# Mutating a minibinder against a DM2 domain-containing protein

The target was a DM2 domain-containing protein.

Target sequence: MTTTPKKKNSAFMRPVQVSETLAEIVGAGPMPRTEVTKKLWDYIKKHKLQDPKNKRNINPDAKLAKALGSPQPIDMFKMTSKISQHLKEPTAAPAR

Starting binder sequence: EHMSRKELKKAIKALRELIEEQEERVEESGSEKIKKLFQNLIEAFDFLEVAIESGALDDEDIEEYIKILQEMFQKLVRALENQ

Computed backbone of the complex, before any changes:
């Protein structure tokens, strides 16, 4: 019997709900966080949202700006925190 | 002193293992604050791994992000120690 988890029901693999706003970018959930991240990166690369002068900066398009709450350029790592607000465990109903 | 991309990936893998080792303690804590810290750490970590695989970051960016993750991990561990 192994005592080391092998991605069964781990937080890394547990599906999350995706808000309607974020779903326009990454697709509807539920899906694992790793899948959300992969689809987000696919979107960013497809639409060339990285600043070519500074790859850490993302210049949001209209859809991404809606999810981030701002059209302003954002550090990709700070973007992660904003995107997290659109992910929820399958639990209580949304606010309102 | 710069780390090579290979050394950075080794550090990232080691950190992932340390984070995964904390999951049971996080669940047992019953603390919403600790659960949120853990969730934020996981999400930031996954983002870094995918960004590296995609070639989106140079080594300086990766090193800086690792420092951020280490700070987040230390914050989680201290919260676990203080419960």
């Amino acid at each position: 019997m192994t005592t080391t988890p092998k991605k069964k029901n781990s937080a890394f693999m547990r599906p999350v709900q995706v808000s309607e706003t974020l779903a326009e970018i990454v697709g509807a959930g539920p899906m694992p966080r790793t899948e959300v991240t992969k689809k987000l990166w696919d979107y960013i690369k497809k639409h060339k949202l990285q600043d070519p002068k500074n790859k850490r900066n993302i210049n949001p398009d209209a859809k991404l700006a809606k999810a981030l709450g701002s059209p302003q350029p954002i550090d990709m790592f700070k973007m992660t925190s904003k995107i997290s607000q659109h992910l929820k465990e399958p639990t209580a109903a949304p606010a309102r | 002193e710069h780390m090579s991309r290979k050394e950075l990936k080794k550090a990232i893998k080691a950190l992932r293992e340390l984070i995964e080792e904390q999951e049971e303690r996080v669940e047992e804590s019953g603390s919403e604050k600790i659960k949120k810290l853990f969730q934020n750490l996981i999400e930031a970590f996954d983002f870094l791994e995918v960004a590296i695989e995609s070639g989106a970051l140079d080594d300086e960016d990766i090193e800086e992000y690792i420092k951020i993750l280490q700070e987040m991990f230390q914050k989680l561990v201290r919260a676990l120690e203080n419960q």

Every structure and every effect on binding described here came from computation rather than experiment.

## Trial 1: A56L and Y65L

The binder's loop residue Ala56 rested against target Trp41, and Tyr65, in helix 3, against target Phe77. The pair of mutations was a predicted loss for binding. The variant could not be placed reliably on the target, leaving the cause unclear. The starting design remained the reference, the best design so far.

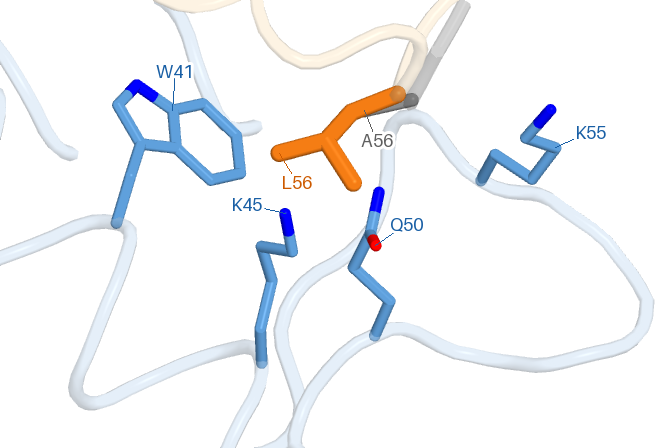
A56L, with the old side chain gray, the new one orange, and target Trp41, Lys45, Gln50 and Lys55 blue. Here and below, any dashes link polar atoms that lie close in one sampled model; only those that persist from model to model count as bonds in the text.

## Trial 2: D58E

Asp58, in the binder's loop, only grazed target Lys55. Predicted binding after D58E was on par with the reference. The longer glutamate formed a salt bridge with Lys55, while binder Gln39 lost contact with target Arg33. The mutation was not kept.

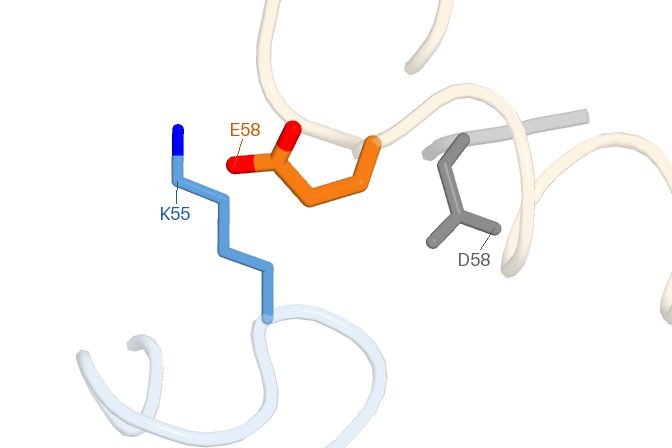
D58E beside target Lys55.

## Trial 3: Q39W and F47T

In binder helix 2, Gln39 touched target Arg33, and Phe47 sat among target Thr37, Leu40, Trp41, Met76, Met79 and Thr80. The variant was predicted to bind as strongly as the reference and was set aside. Trp39 still met Arg33, while Thr47 touched target Phe77 and hydrogen-bonded to Thr80. These contacts, with a new salt bridge from binder Asp61 to target Arg56, may have offset the missing ring.

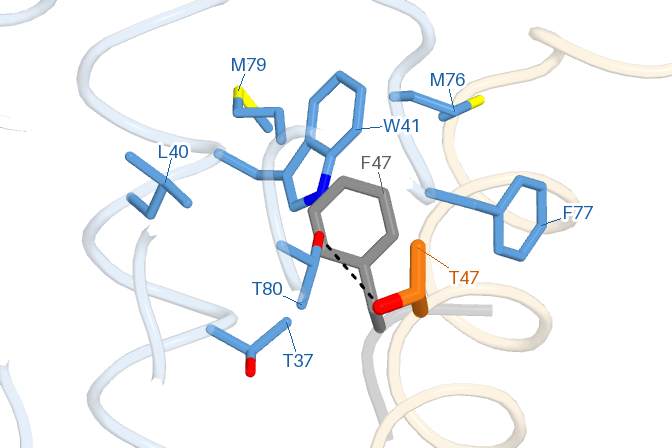
F47T among target Thr37, Leu40, Trp41, Met76, Phe77, Met79 and Thr80.

## Trial 4: E23Q and F47W

Glu23, in binder helix 1, lay against target Ser10 and Ala11, hydrogen-bonding to the latter's backbone; binder Phe47 occupied the largely hydrophobic pocket beside target Trp41. Modelled binding fell below the reference, which stayed unchanged. No dependable bound arrangement emerged. Tryptophan may have been too bulky for the pocket, but neither mutation was tested alone.

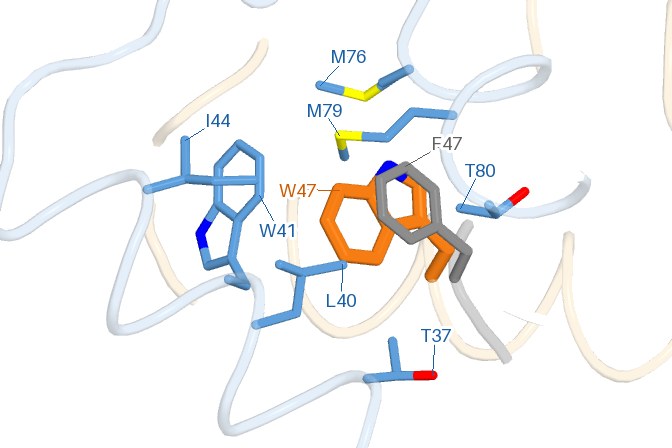
F47W among target Thr37, Leu40, Trp41, Ile44, Met76, Met79 and Thr80.

## Trial 5: Q39D and D61Y

Binder Gln39 contacted target Arg33, and Asp61, in helix 3, brushed target Arg56. The variant was expected to bind about as tightly as the reference and was not retained. Tyr61 leaned on Arg56. Asp39 formed a salt bridge with Arg33 but sat near target Glu89, so repulsion may have cancelled the attraction.

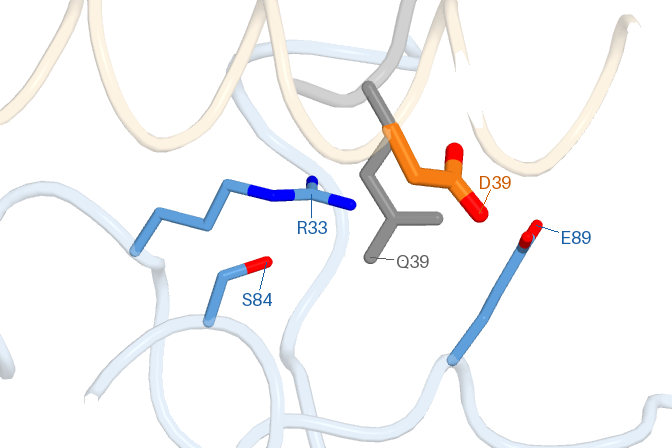
Q39D with target Arg33, Ser84 and Glu89.

## Trial 6: D46A

Asp46, in binder helix 2, lay against target Phe12. D46A was a predicted gain for binding, and the variant became the reference. Ala46 touched target Thr34. The benefit probably came from removing a carboxylate from beside a hydrophobic ring, since stripping water from a charge is costly.

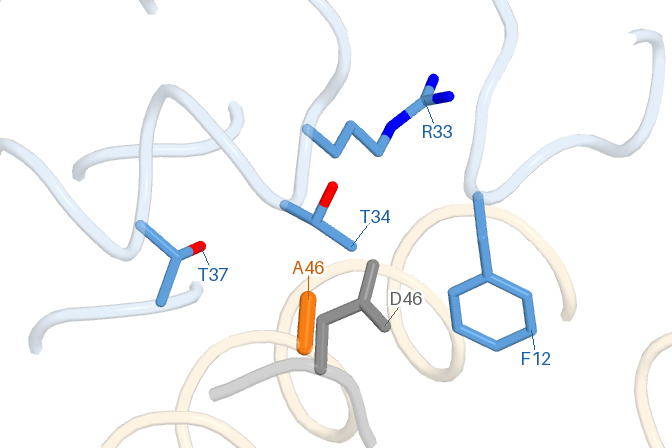
D46A with target Phe12, Arg33, Thr34 and Thr37.

## Trial 7: I19L and E23Q

In binder helix 1, Ile19 touched target Phe12, while Glu23 contacted target Ser10 and Ala11 and now also paired with Arg14. Computed binding was better than that of the reference, and both mutations were carried forward. Leu19 stayed on Phe12. Gln23 gave up the salt bridge but hydrogen-bonded to the backbone of target Asn9 as well as Ala11. Its amide can both donate and accept hydrogen bonds, which may have helped, though Leu19 could also have contributed. In hindsight, F47W looked the likelier problem in trial 4.

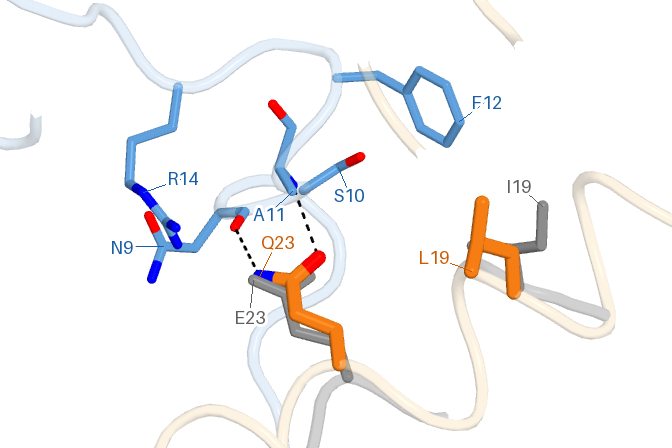
E23Q and I19L with target Asn9, Ser10, Ala11, Phe12 and Arg14.

## Trial 8: E20Y

Glu20, in binder helix 1, hydrogen-bonded to target Ser10 and touched Phe12. The variant was predicted to bind far less strongly than the reference and was dropped. Tyr20 touched both residues without the hydrogen bond, and binder Leu19 lost Phe12. The large ring may have disrupted the local fit.

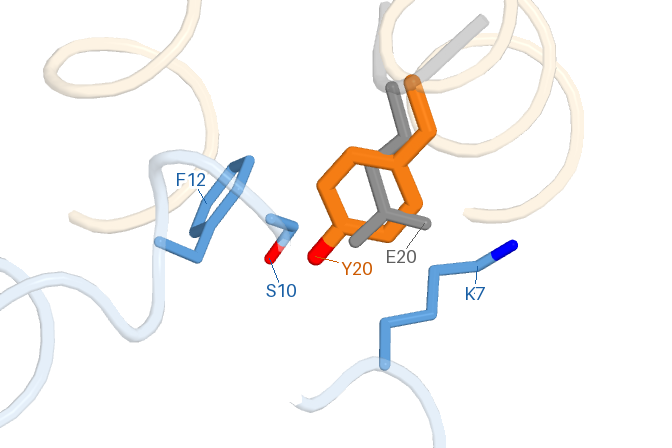
E20Y with target Lys7, Ser10 and Phe12.

## Trial 9: A44M

Ala44, in binder helix 2, scarcely reached target Phe77 and Thr80. Modelled binding moved neither up nor down, and the reference stood. Met44 settled against both, but other contacts disappeared, including that of binder Phe47 with Thr80, suggesting an even trade.

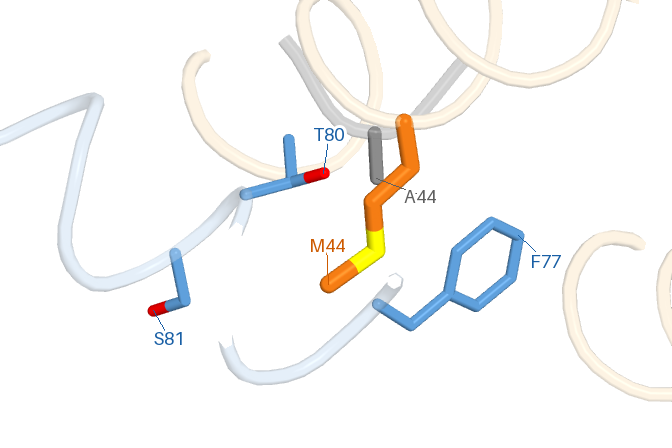
A44M with target Phe77, Thr80 and Ser81.

## Trial 10: Y65M and I68E

In binder helix 3, Tyr65 touched target Met76 and Phe77, and Ile68 also touched Phe77. The variant was expected to bind more tightly than the reference and replaced it. Met65 kept both contacts and added target Arg56. Glu68 formed a salt bridge with Arg56 while staying on Phe77, which binder Leu69 now reached too. Flexible packing and charge pairing may both have helped; their effects were not separated.

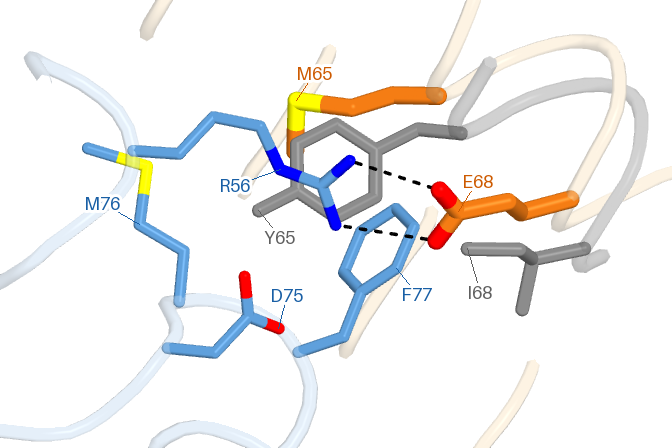
Y65M and I68E with target Arg56, Asp75, Met76 and Phe77.

## Trial 11: L57W and M65I

The binder's loop residue Leu57 contacted target Lys55 and Met76, and its Met65 spanned target Arg56, Met76 and Phe77. The pair was a large predicted loss for binding and was discarded. Trp57 added contact with target Trp41 and a hydrogen bond to the Lys55 backbone. However, Ile65 missed Phe77, and binder Phe47 lost target Leu40 and Ile44. Poorer hydrophobic packing plausibly outweighed the additions.

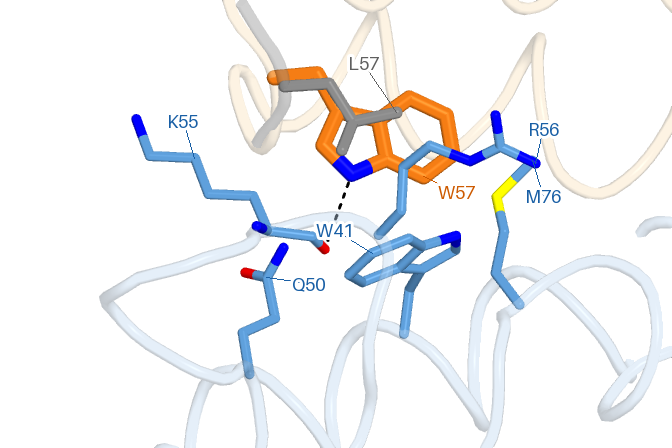
L57W with target Trp41, Gln50, Lys55, Arg56 and Met76.

## Trial 12: E43L

Glu43, in binder helix 2, formed a salt bridge with target Arg33 and touched Ser84 and Leu87. Predicted binding after E43L was far better than that of the reference, and the mutation was kept. Leu43 nestled among target Arg33, Thr37, Thr80, Ile83, Ser84 and Leu87. This site apparently rewarded burying a nonpolar side chain much more than pairing charges.

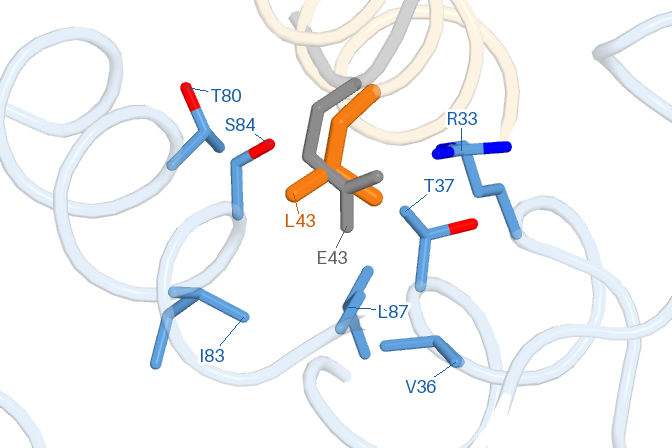
E43L among target Arg33, Val36, Thr37, Thr80, Ile83, Ser84 and Leu87.

## Trial 13: I42V and S54R

In binder helix 2, Ile42 touched target Ala11, Phe12 and Arg33, and Ser54 hydrogen-bonded to target Lys45. The variant was computed to bind more strongly and became the reference. Val42 preserved the same contacts, while Arg54 formed a salt bridge with target Asp42. That pairing was a plausible cause, although neither mutation was isolated.

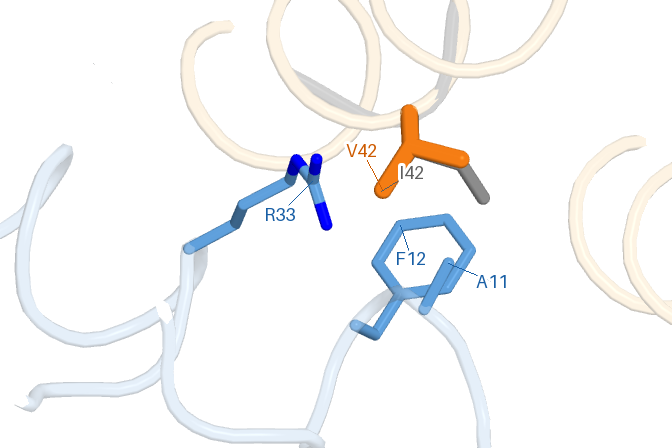
I42V with target Ala11, Phe12 and Arg33.

## Trial 14: A44K and D58S

Binder Ala44 now rested on target Phe77, and binder Asp58 formed a salt bridge with target Lys55. Modelled binding neither rose nor fell, so the reference was retained. Lys44 touched Phe77 and hydrogen-bonded to its backbone and to target Ser81, whereas Ser58 made no lasting contact. Either the effects cancelled or both were small.

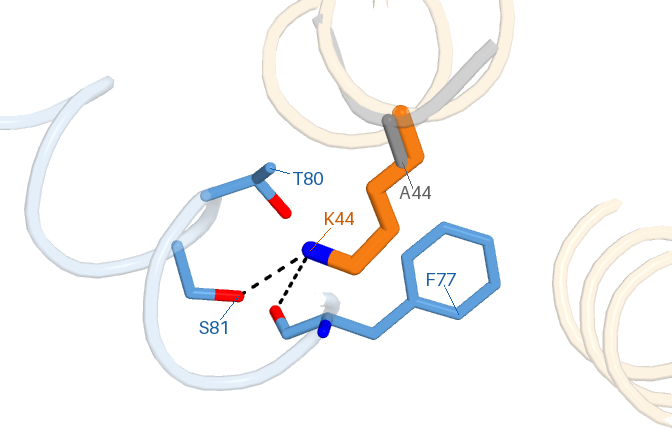
A44K with target Phe77, Thr80 and Ser81.

## Trial 15: A44K

Here only binder Ala44, against target Phe77, was mutated. The variant was expected to bind about as tightly as the reference and was not kept. Lys44 made the same hydrogen bonds as before, perhaps merely replacing bonds to water. Comparison with trial 14 suggested that binder Asp58's salt bridge also mattered little.

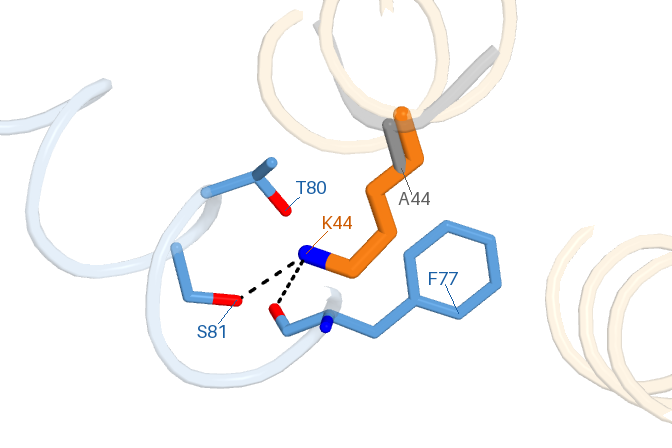
A44K beside target Phe77, Thr80 and Ser81.

## Trial 16: R5K

Arg5, in binder helix 1, had no persistent contact with the target. R5K was predicted to be neutral for binding and was left out. Lys5 likewise found no partner, consistent with a conservative swap away from the interface.

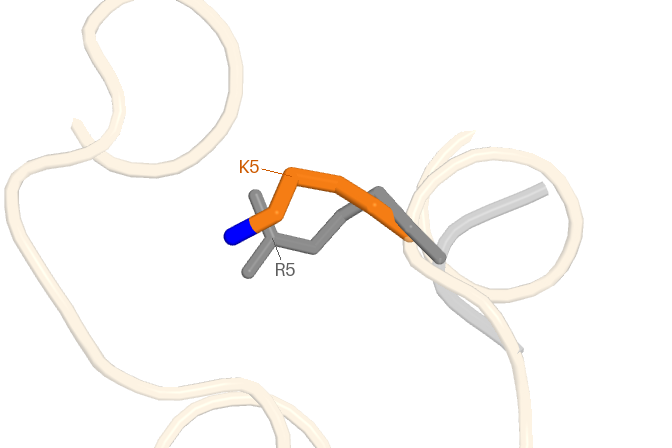
R5K, with no target residue near enough to draw.

## Trial 17: V50E

Val50, in binder helix 2, contacted target Thr37, Lys38 and Trp41. Computed binding was on par with the reference, which kept valine. Glu50 lost Thr37 but still lay against Lys38 and Trp41, its methylene groups perhaps standing in for valine.

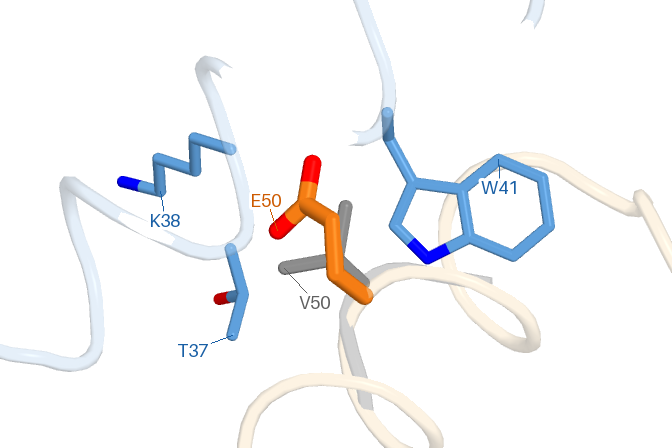
V50E with target Thr37, Lys38 and Trp41.

## Trial 18: E71R

Glu71, in binder helix 3, did not consistently touch the target. The variant was predicted to bind as strongly as the reference and was not adopted. Arg71 also made no stable contact, which probably explained the tolerance of a charge reversal.

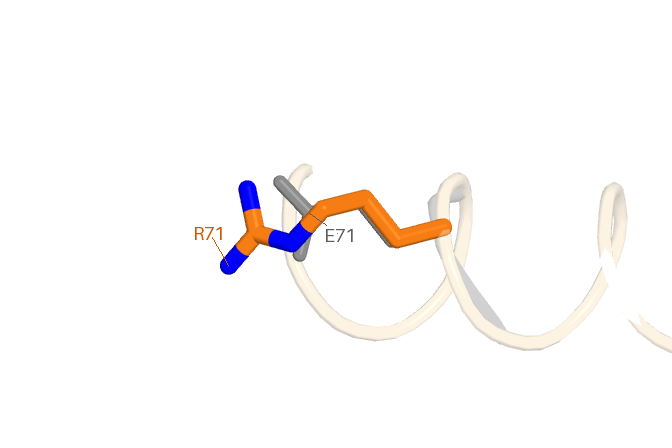
E71R, with no target residue close enough to show.

## The resulting design

The best design came from trial 13 and carried I19L, E23Q, I42V, E43L, D46A, S54R, Y65M and I68E. Its predicted binding was far better than that of the starting design, and its interface was modelled with confidence.

Final binder sequence: EHMSRKELKKAIKALRELLEEQQERVEESGSEKIKKLFQNLVLAFAFLEVAIERGALDDEDIEEMIKELQEMFQKLVRALENQ

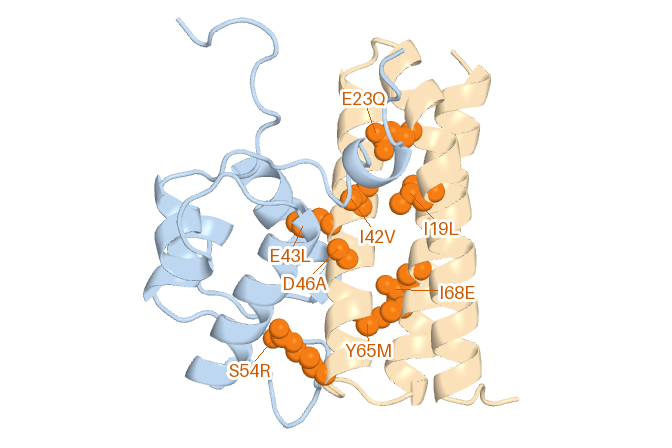
The final complex, with the target pale blue, the binder pale orange and the mutated side chains as orange spheres.

## What this target wanted from a binder

The predictions favored a nonpolar face on binder helix 2. The clearest evidence came from single mutations that removed acidic side chains: leucine at 43, facing target Ile83 and Leu87, and alanine at 46, near target Phe12. Binder Phe47 filled the pocket beside target Trp41, although threonine was tolerated there alongside Q39W.

Around this core, the evidence came from paired mutations. It favored binder Leu19 on target Phe12 with Gln23 bonding to the nearby target backbone, binder Met65 and Glu68 against target Arg56 and Phe77, and binder Val42 with Arg54, the latter opposite target Asp42.

The predictions argued against tyrosine at binder position 20 and, less certainly because each had a companion mutation, against tryptophan at 47 or 57, leucine at 56, and leucine or isoleucine at 65. New polar contacts at 39, 44 and 58 brought no predicted gain. Overall, the models favored nonpolar side chains that fitted the central sites without disturbing their neighbors' contacts.